# Fitting an antibody to an arginine-rich protein surface

How do you bind a surface where arginines crowd around an exposed phenylalanine, with acidic residues mixed in? Burying a charge costs it its surrounding water, and a side chain that attracts one neighbor may repel the next. That is the problem posed by this site on a heavy metal-responsive transcriptional regulator from Thermaceae.

Target sequence: MLRIGELARVAGVSADTLRFYERRGLLAPAARSEGGYRLYDEAALTRLAFIQRAKALGFTLAEIAGVLGVMEGGQPPCAHVRALLEGKLADLERQMELLAEMRRDLSERLAWARAHPDPACDGRDSCVYLEPLP

Starting antibody Fv: VH: QVQLVQSGAEVKKPGASVKVSCKASGYSVAGSLIEWVRQAPRQGLEWMGEILVPDGELRLNQKFKDRVTMTRDTSTSTVYMELSSLRSEDTAVYYCARYDDDDLLEYWGQGTLVTVSS VL: DIVMTQTPLSLSVTPGQPASISCRSSQSVTDSKGRSLLYWYLHKPGQPPQLLIYEGSYRASGVPDRFSGSGSGTDFTLKISRVEAEDVGVYYCMQALGNTSTFGGGTKVEIK

Modelled complex:
């Protein structure tokens, strides 16, 4: 059984992070000491590892709480997690498309800039390299 | 000794924004959960929200969620609460606070009076 | 939002006598693990609020044992076994279970 400070050290997070997770319903102590201090067991370490992995995949704490709620209701969370993963992948794909467009635009501007050396930038209000390509 | 030192009193016009700072001394804010509470004249305490400094995660009072932003700067051990589109009813003393589980003790800033008047 | 209702709105107490303050929430502030996210604060004029009781019944560090909290679900009570002059101020309950934490309206405690 671990006190909150010991759990925080082992899990690599702050004690206040654990407090925040408790308020969000993501974590609960297994027991309390006679002085009222929180005591955690190995299930808490497993829970924190799960939270950390889900955050690495871009899940919000609200989404993680939803998954945990399904599991605590005795239901397998697989369909719910799949839907979340599909959304995250779709978001990532949109971001990659935007980056690809930016890459193409930068390539065009660089090609134009190489053909039009610095003397063509003669102190106007904006740099000619940043204007729309002719 | 842990202290939370807040920025000084401010007077603002309706429609403006205010940014209140809360700086930890004698303690790093880097691992902290910082709460914000206000009290309008002749009124009770009102919770505004909290920021989990390590991750930047927020829990905000729904009443303010479109008008309040909370940020942190761990290099200066400072957190900020910014309230926009100010109204006269936002006149209040704004407090930041921090909680230490192991000692079960809360540390509060001295409060920042924000006055909104035309 | 969870509405917190405190009673009474004020108390006038003879020094050395007990005081009792009630806090009722519009929905349970006890989570599925039986933990009550219910807090009691004392706010004295000119000072920041002071935490007295956390999670329904646990005294914060440095709080005298004449303060005790009890209750669960929607009904909570703060008791002061012997009111002293330093206990004057406005007492607030607060819940932290919901997405928005909310305070009660406050109970002013005065000495007769």
């Amino acid at each position: 059984m671990l006190r909150i400070g010991e759990l925080a050290r082992v899990a690599g997070v702050s004690a206040d992070t654990l407090r925040f997770y408790e308020r969000r319903g993501l974590l609960a102590p297994a027991a309390r000491s006679e002085g009222g201090y929180r005591l955690y067991d190995e299930a808490a370490l497993t829970r924190l590892a799960f939270i950390q992995r889900a955050k690495a995949l871009g899940f919000t704490l609200a989404e993680i709480a939803g998954v945990l709620g399904v599991m605590e209701g005795g239901q397998p969370p697989c369909a719910h997690v799949r839907a979340l993963l599909e959304g995250k992948l779709a978001d990532l794909e949109r971001q990659m498309e935007l980056l690809a467009e930016m890459r193409r635009d930068l390539s065009e501007r660089l090609a134009w800039a190489r053909a039009h050396p610095d003397p063509a930038c003669d102190g106007r209000d904006s740099c000619v390299y940043l204007e729309p390509l002719p | 000794q842990v202290q939370l030192v807040q920025s000084g009193a401010e007077v603002k016009k309706p429609g403006a924004s205010v940014k209140v700072s809360c700086k930890a001394s004698g303690y790093s804010v880097a691992g902290s959960l910082i709460e914000w509470v206000r009290q309008a004249p002749r009124q009770g305490l009102e919770w505004m929200g909290e920021i989990l400094v390590p991750d930047g995660e927020l829990r905000l009072n729904q009443k303010f969620k479109d008008r309040v932003t909370m940020t942190r700067d761990t290099s200066t051990s400072t957190v900020y609460m910014e309230l926009s589109s100010l109204r006269s009813e936002d006149t209040a003393v704004y407090y930041c606070a921090r909680y230490d589980d192991d000692d079960l003790l809360e540390y509060w800033g001295q409060g920042t009076l924000v006055t909104v008047s035309s | 939002d969870i509405v917190m209702t405190q009673t009474p709105l004020s108390l006038s107490v003879t020094p050395g006598q007990p005081a009792s303050i009630s806090c009722r929430s519009s929905q349970s502030v006890t989570d599925s693990k039986g933990r009550s996210l219910l807090y009691w604060y004392l706010h004295k004029p000119g000072q920041p609020p002071q935490l007295l009781i956390y999670e329904g019944s646990y005294r914060a560090s440095g709080v005298p044992d004449r303060f005790s909290g009890s209750g669960s679900g929607t009904d909570f009570t703060l008791k002061i076994s012997r009111v002293e002059a330093e206990d004057v101020g406005v007492y607030y309950c607060m819940q932290a279970l919901g997405n928005t934490s909310t305070f009660g309206g406050g109970t002013k405690v005065e000495i007769k």

All structures and outcomes here are computed, not measured, and come from evaluating the interface in predicted complexes. Each mutant is compared with the parent sequence, meaning the best design so far. Antibody residues are marked heavy-chain or light-chain and numbered sequentially along each chain.

1. Problem: What does light-chain E55D, which shortens an acid in CDR-L2, do? Solution: Predicted affinity holds about level, and the parent sequence stays. The glutamate forms salt bridges with target R32 and R38 but also lies near the like-charged target E22. The aspartate mutant cannot be placed reliably, so its contacts offer no explanation.

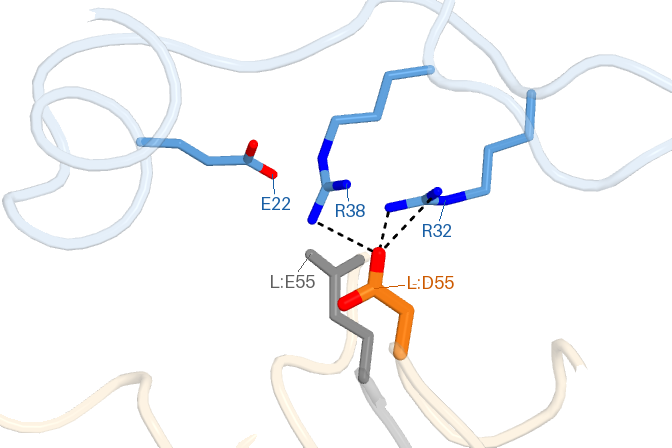
Light-chain E55D with target E22, R32 and R38, showing the old side chain in gray, the new one in orange and target residues in blue. The close-ups each come from a single predicted structure, whose polar contacts are dashed; only those that persist from model to model count as bonds in the text.

2. Problem: What if light-chain K33N trades a positive charge in CDR-L1 for a short amide? Solution: Predicted affinity is essentially unchanged, and the replacement is not kept. Lysine rests against target A28, whereas asparagine only grazes A28 and P29. Light-chain R35 also ends up near the like-charged target R32. The lysine's contact seems to matter little in this setting.

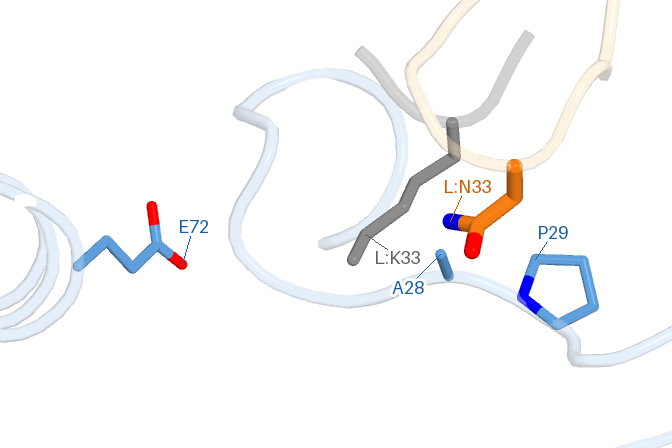
Light-chain K33N with target A28, P29 and E72.

3. Problem: How do heavy-chain E50A in CDR-H2, heavy-chain Y99K in CDR-H3 and light-chain Y39E in CDR-L1 fare together? Solution: Predicted affinity falls, and all three are dropped. In the parent sequence, heavy-chain E50 lies against target F20 and pairs with target R23. Heavy-chain Y99 leans on target R19, and light-chain Y39 brushes target R19 and R23. Removing an acid and adding a lysine near these arginines plausibly spoils the charge match, but the mutant has no dependable modelled arrangement, and no single replacement can be blamed.

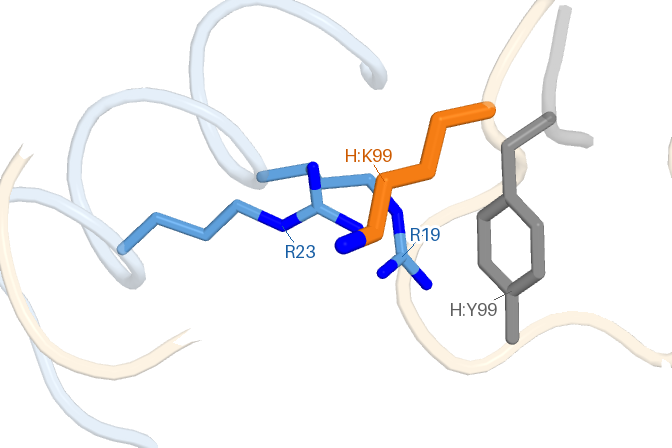
Heavy-chain Y99K, laid onto the earlier design's pose, with target R19 and R23.

4. Problem: What comes of combining heavy-chain L104G in CDR-H3 with light-chain T30D and R35N in CDR-L1? Solution: Predicted affinity rises sharply, and this mutant becomes the parent sequence. The glycine gives up leucine's contact with target Y37, while light-chain position 30 has no lasting target contact before or after. At light-chain position 35, arginine holds target E22 through a salt bridge and a hydrogen bond to its backbone. Asparagine instead sits against target P29 and hydrogen-bonds to that residue's backbone. Elsewhere, heavy-chain R59 settles against target F20 and R24, and light-chain D31 comes near the like-charged target E22. A compact, neutral amide may suit this loop on an arginine-rich surface, though the gain can be credited only to the combination.

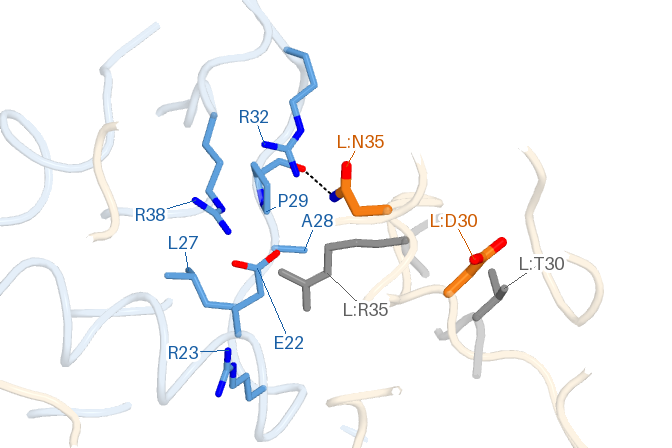
Light-chain R35N and T30D with target E22, R23, L27, A28, P29, R32 and R38.

5. Problem: What happens when heavy-chain P54Y puts an aromatic ring into CDR-H2? Solution: Predicted affinity falls, so proline stays. Proline skims target S14 and T17, and the much larger tyrosine only skims T17. Heavy-chain D101 even gains salt bridges with target R19 and R38, so the contacts do not explain the loss. Proline's constrained backbone may help shape the loop.

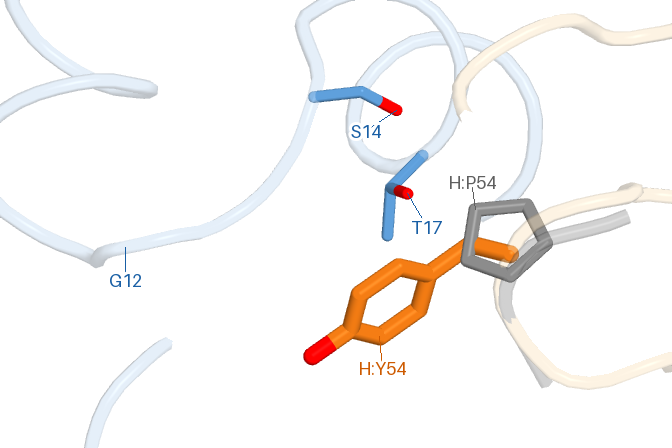
Heavy-chain P54Y with target G12, S14 and T17.

6. Problem: How does CDR-H2 respond to heavy-chain R59Y, a neutral ring in place of a positive charge? Solution: Predicted affinity falls, and the parent sequence stands. Tyrosine keeps arginine's contacts with target F20 and R24 and removes a like charge beside target R23, while heavy-chain E50 gains a salt bridge to R24. However, light-chain N35 loses its hydrogen bond to target P29, and light-chain L37 loses contact with target E22. These losses on the other chain may outweigh the local gains.

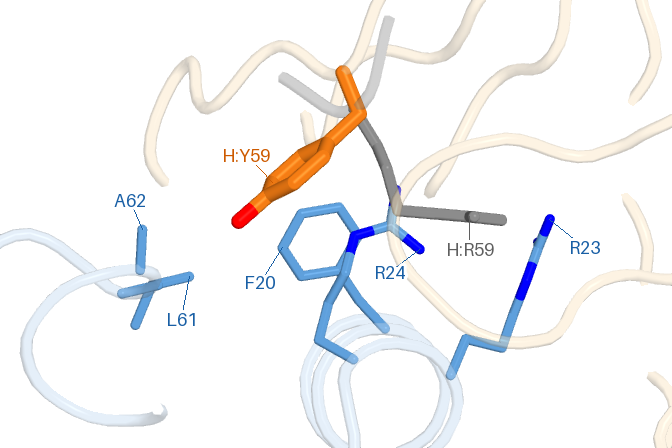
Heavy-chain R59Y with target F20, R23, R24, L61 and A62.

7. Problem: What about a larger ring there, heavy-chain R59W? Solution: Again predicted affinity falls, and arginine is retained. Tryptophan covers target F20 and R24 and extends to L61 and A62. Target R24 gains a salt bridge with heavy-chain E50 and a hydrogen bond with the backbone of light-chain G98. But the same light-chain N35 and L37 contacts disappear, light-chain A96 leaves target R23, and heavy-chain R98 nears the like-charged target R19. Both rings appear to disturb how the light chain sits.

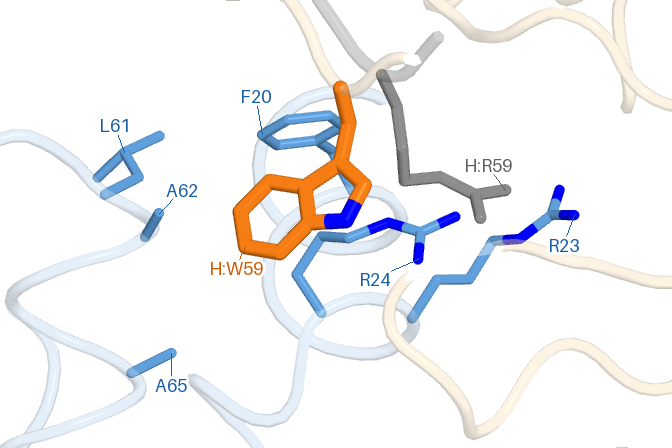
Heavy-chain R59W with target F20, R23, R24, L61, A62 and A65.

8. Problem: What is the effect of heavy-chain L52Y, also in CDR-H2? Solution: Predicted affinity falls steeply, and the mutant is set aside. Leucine nestles against T17 and F20 on a target helix, a natural place for a branched, nonpolar side chain. Tyrosine is longer, more rigid and tipped with a hydroxyl, so it may not fit. Without a trustworthy structure for the mutant, that remains an inference.

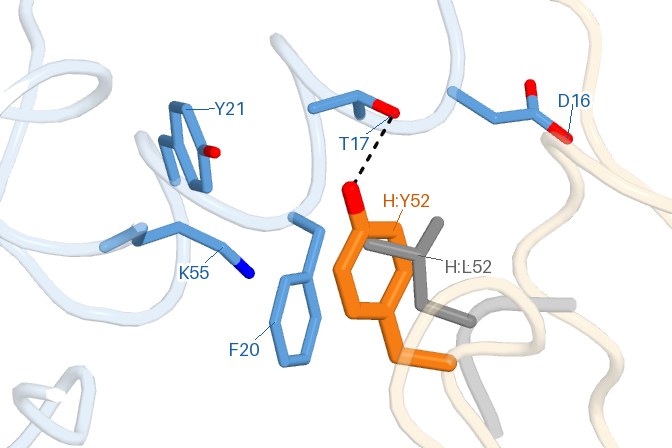
Heavy-chain L52Y with target D16, T17, F20, Y21 and K55.

9. Problem: What follows when heavy-chain Y99F removes a hydroxyl from CDR-H3? Solution: Predicted affinity rises, and the replacement joins the parent sequence. Either ring lies against target R19, but heavy-chain D101 now forms salt bridges with target R19 and R38. Losing the hydroxyl may let that acid settle between the arginines. The same bridges appear in mutant 5, however, so they do not guarantee a gain.

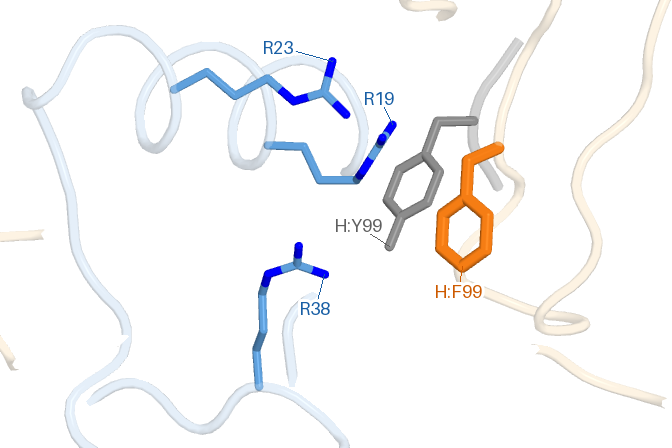
Heavy-chain Y99F with target R19, R23 and R38.

10. Problem: How does heavy-chain D101N, turning a CDR-H3 acid into an amide, compare? Solution: Predicted affinity falls, so aspartate remains. It contacts target I4 and R19 and pairs with R19 and R38, despite lying near target D16. Asparagine is almost the same size but makes only glancing contact with the arginines. This suggests that their attraction to the acid outweighs any repulsion from D16.

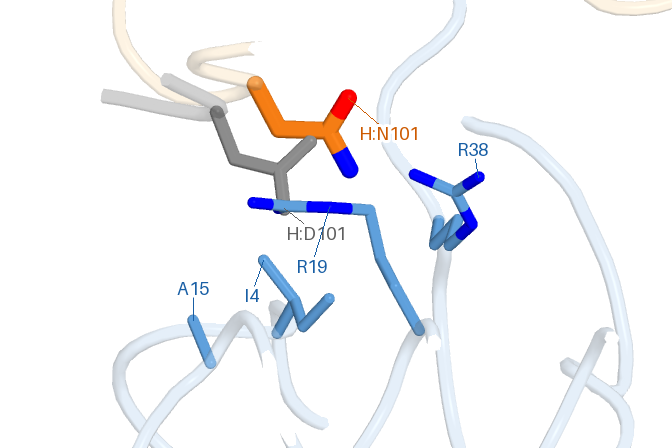
Heavy-chain D101N with target I4, A15, R19 and R38.

11. Problem: What if light-chain D30T restores the original threonine in CDR-L1? Solution: Predicted affinity scarcely moves, and the parent sequence keeps aspartate. Neither residue makes a persistent target contact. The gain in mutant 4 therefore probably comes from heavy-chain L104G, light-chain R35N or both.

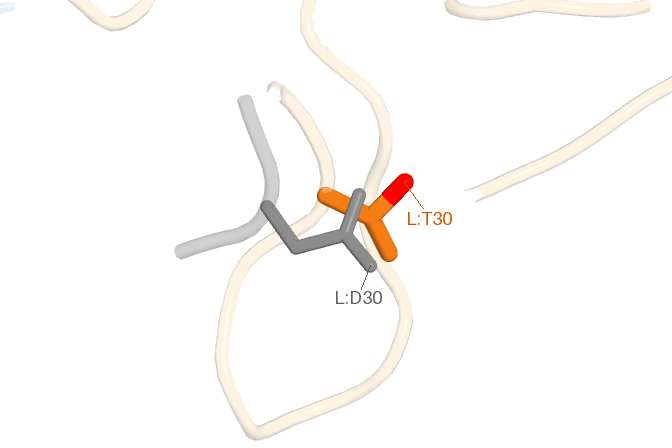
Light-chain D30T, with no target residue close enough to be drawn.

12. Problem: What does light-chain Y58E, an acid in place of a CDR-L2 ring, do? Solution: Predicted affinity stays about the same, and tyrosine is kept. The ring lies across target R32 and G36. Glutamate keeps only the G36 contact and forms no salt bridge with R32. The ring seems dispensable, and placing an acid near an arginine does not ensure that they pair.

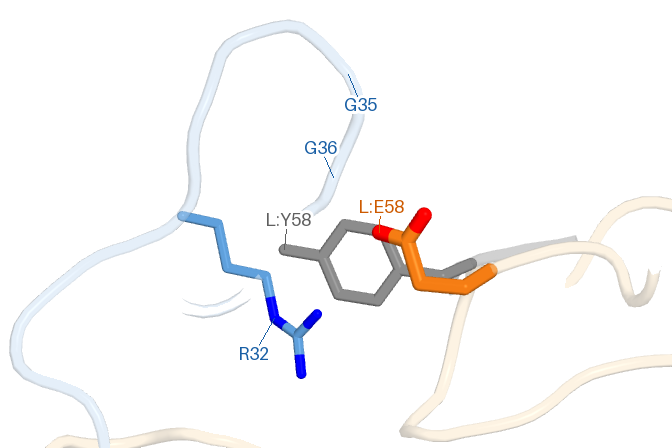
Light-chain Y58E with target R32, G35 and G36.

13. Problem: How does the opposite exchange, light-chain D31Y in CDR-L1, turn out? Solution: There is no clear change in predicted affinity, so the parent sequence stands. Aspartate touches target A28 and sits near the like-charged target E22. Tyrosine removes that repulsion and spreads over E22, A28 and P29. Meanwhile, light-chain K33 and L37 lose their respective contacts with target A28 and E22, and light-chain N35 loses its hydrogen bond to target P29. The gains and losses plausibly cancel.

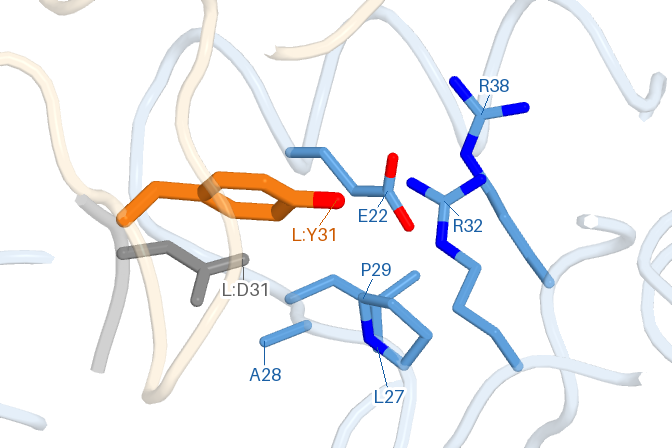
Light-chain D31Y with target E22, L27, A28, P29, R32 and R38.

14. Problem: What about tyrosine one position along, light-chain S32Y? Solution: Predicted affinity rises, and the replacement is carried forward. Serine hardly reaches target A28. Tyrosine fits against target L27, A28, R47 and E72, hydrogen-bonding to R47 and the A28 backbone. Heavy-chain F99 loses contact with target R19, and heavy-chain D101 moves away from target I4 and the like-charged D16. The likely advantage is that a ring with a polar tip engages surface that serine is too short to use.

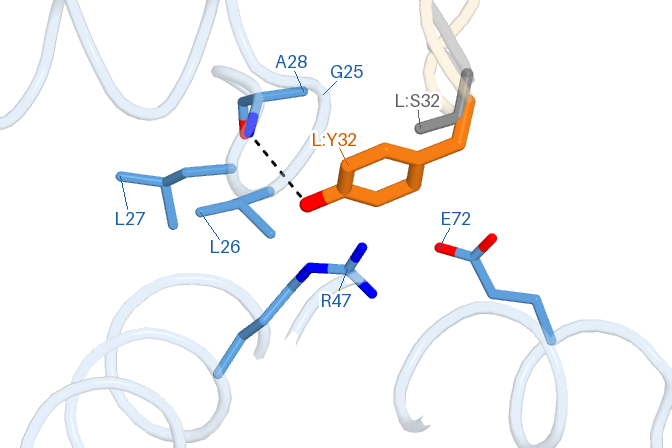
Light-chain S32Y with target G25, L26, L27, A28, R47 and E72.

Mutant 14 is the best design overall, carrying heavy-chain Y99F and L104G with light-chain T30D, S32Y and R35N. Its predicted affinity is far above that of the start, and its interface is modelled with moderate confidence.

Final sequence: VH: QVQLVQSGAEVKKPGASVKVSCKASGYSVAGSLIEWVRQAPRQGLEWMGEILVPDGELRLNQKFKDRVTMTRDTSTSTVYMELSSLRSEDTAVYYCARFDDDDGLEYWGQGTLVTVSS VL: DIVMTQTPLSLSVTPGQPASISCRSSQSVDDYKGNSLLYWYLHKPGQPPQLLIYEGSYRASGVPDRFSGSGSGTDFTLKISRVEAEDVGVYYCMQALGNTSTFGGGTKVEIK

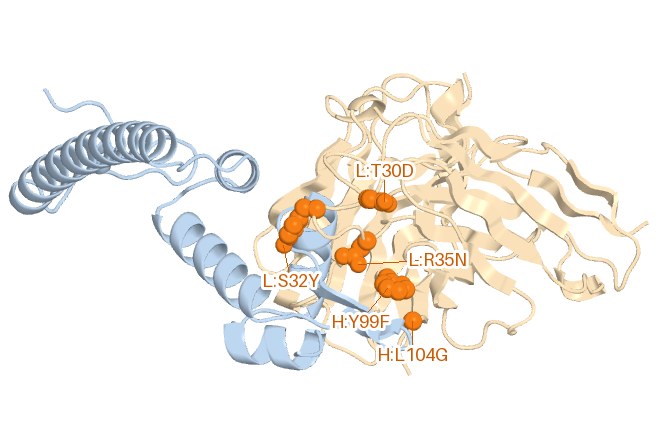
The whole final complex, with the target in pale blue, the antibody in pale orange and side chains that differ from the start as orange spheres.

So what does this target want? On the heavy chain, the predictions favor nonpolar contact with target F20, supplied by L33 and L52, and acids facing the positive charges. Heavy-chain E35 and E50 meet target R23, heavy-chain D55 and E57 meet target K55, and heavy-chain D101 meets target R38, although only D101 among these is tested alone. Heavy-chain R98 answers target D16. Phenylalanine is preferred to tyrosine at heavy-chain position 99.

On the light chain, the predictions favor neutral side chains that both lie against the target's L27 to P29 loop and hydrogen-bond to its backbone. That means tyrosine at position 32 and, less certainly, asparagine at 35, whose effect is never separated from that of heavy-chain G104.

The predictions argue against tyrosine at heavy-chain position 54 and especially 52, tyrosine or tryptophan at heavy-chain 59, and neutralizing heavy-chain D101. Added bulk appears to pay where it reaches unused surface while leaving the light chain's existing contacts in place.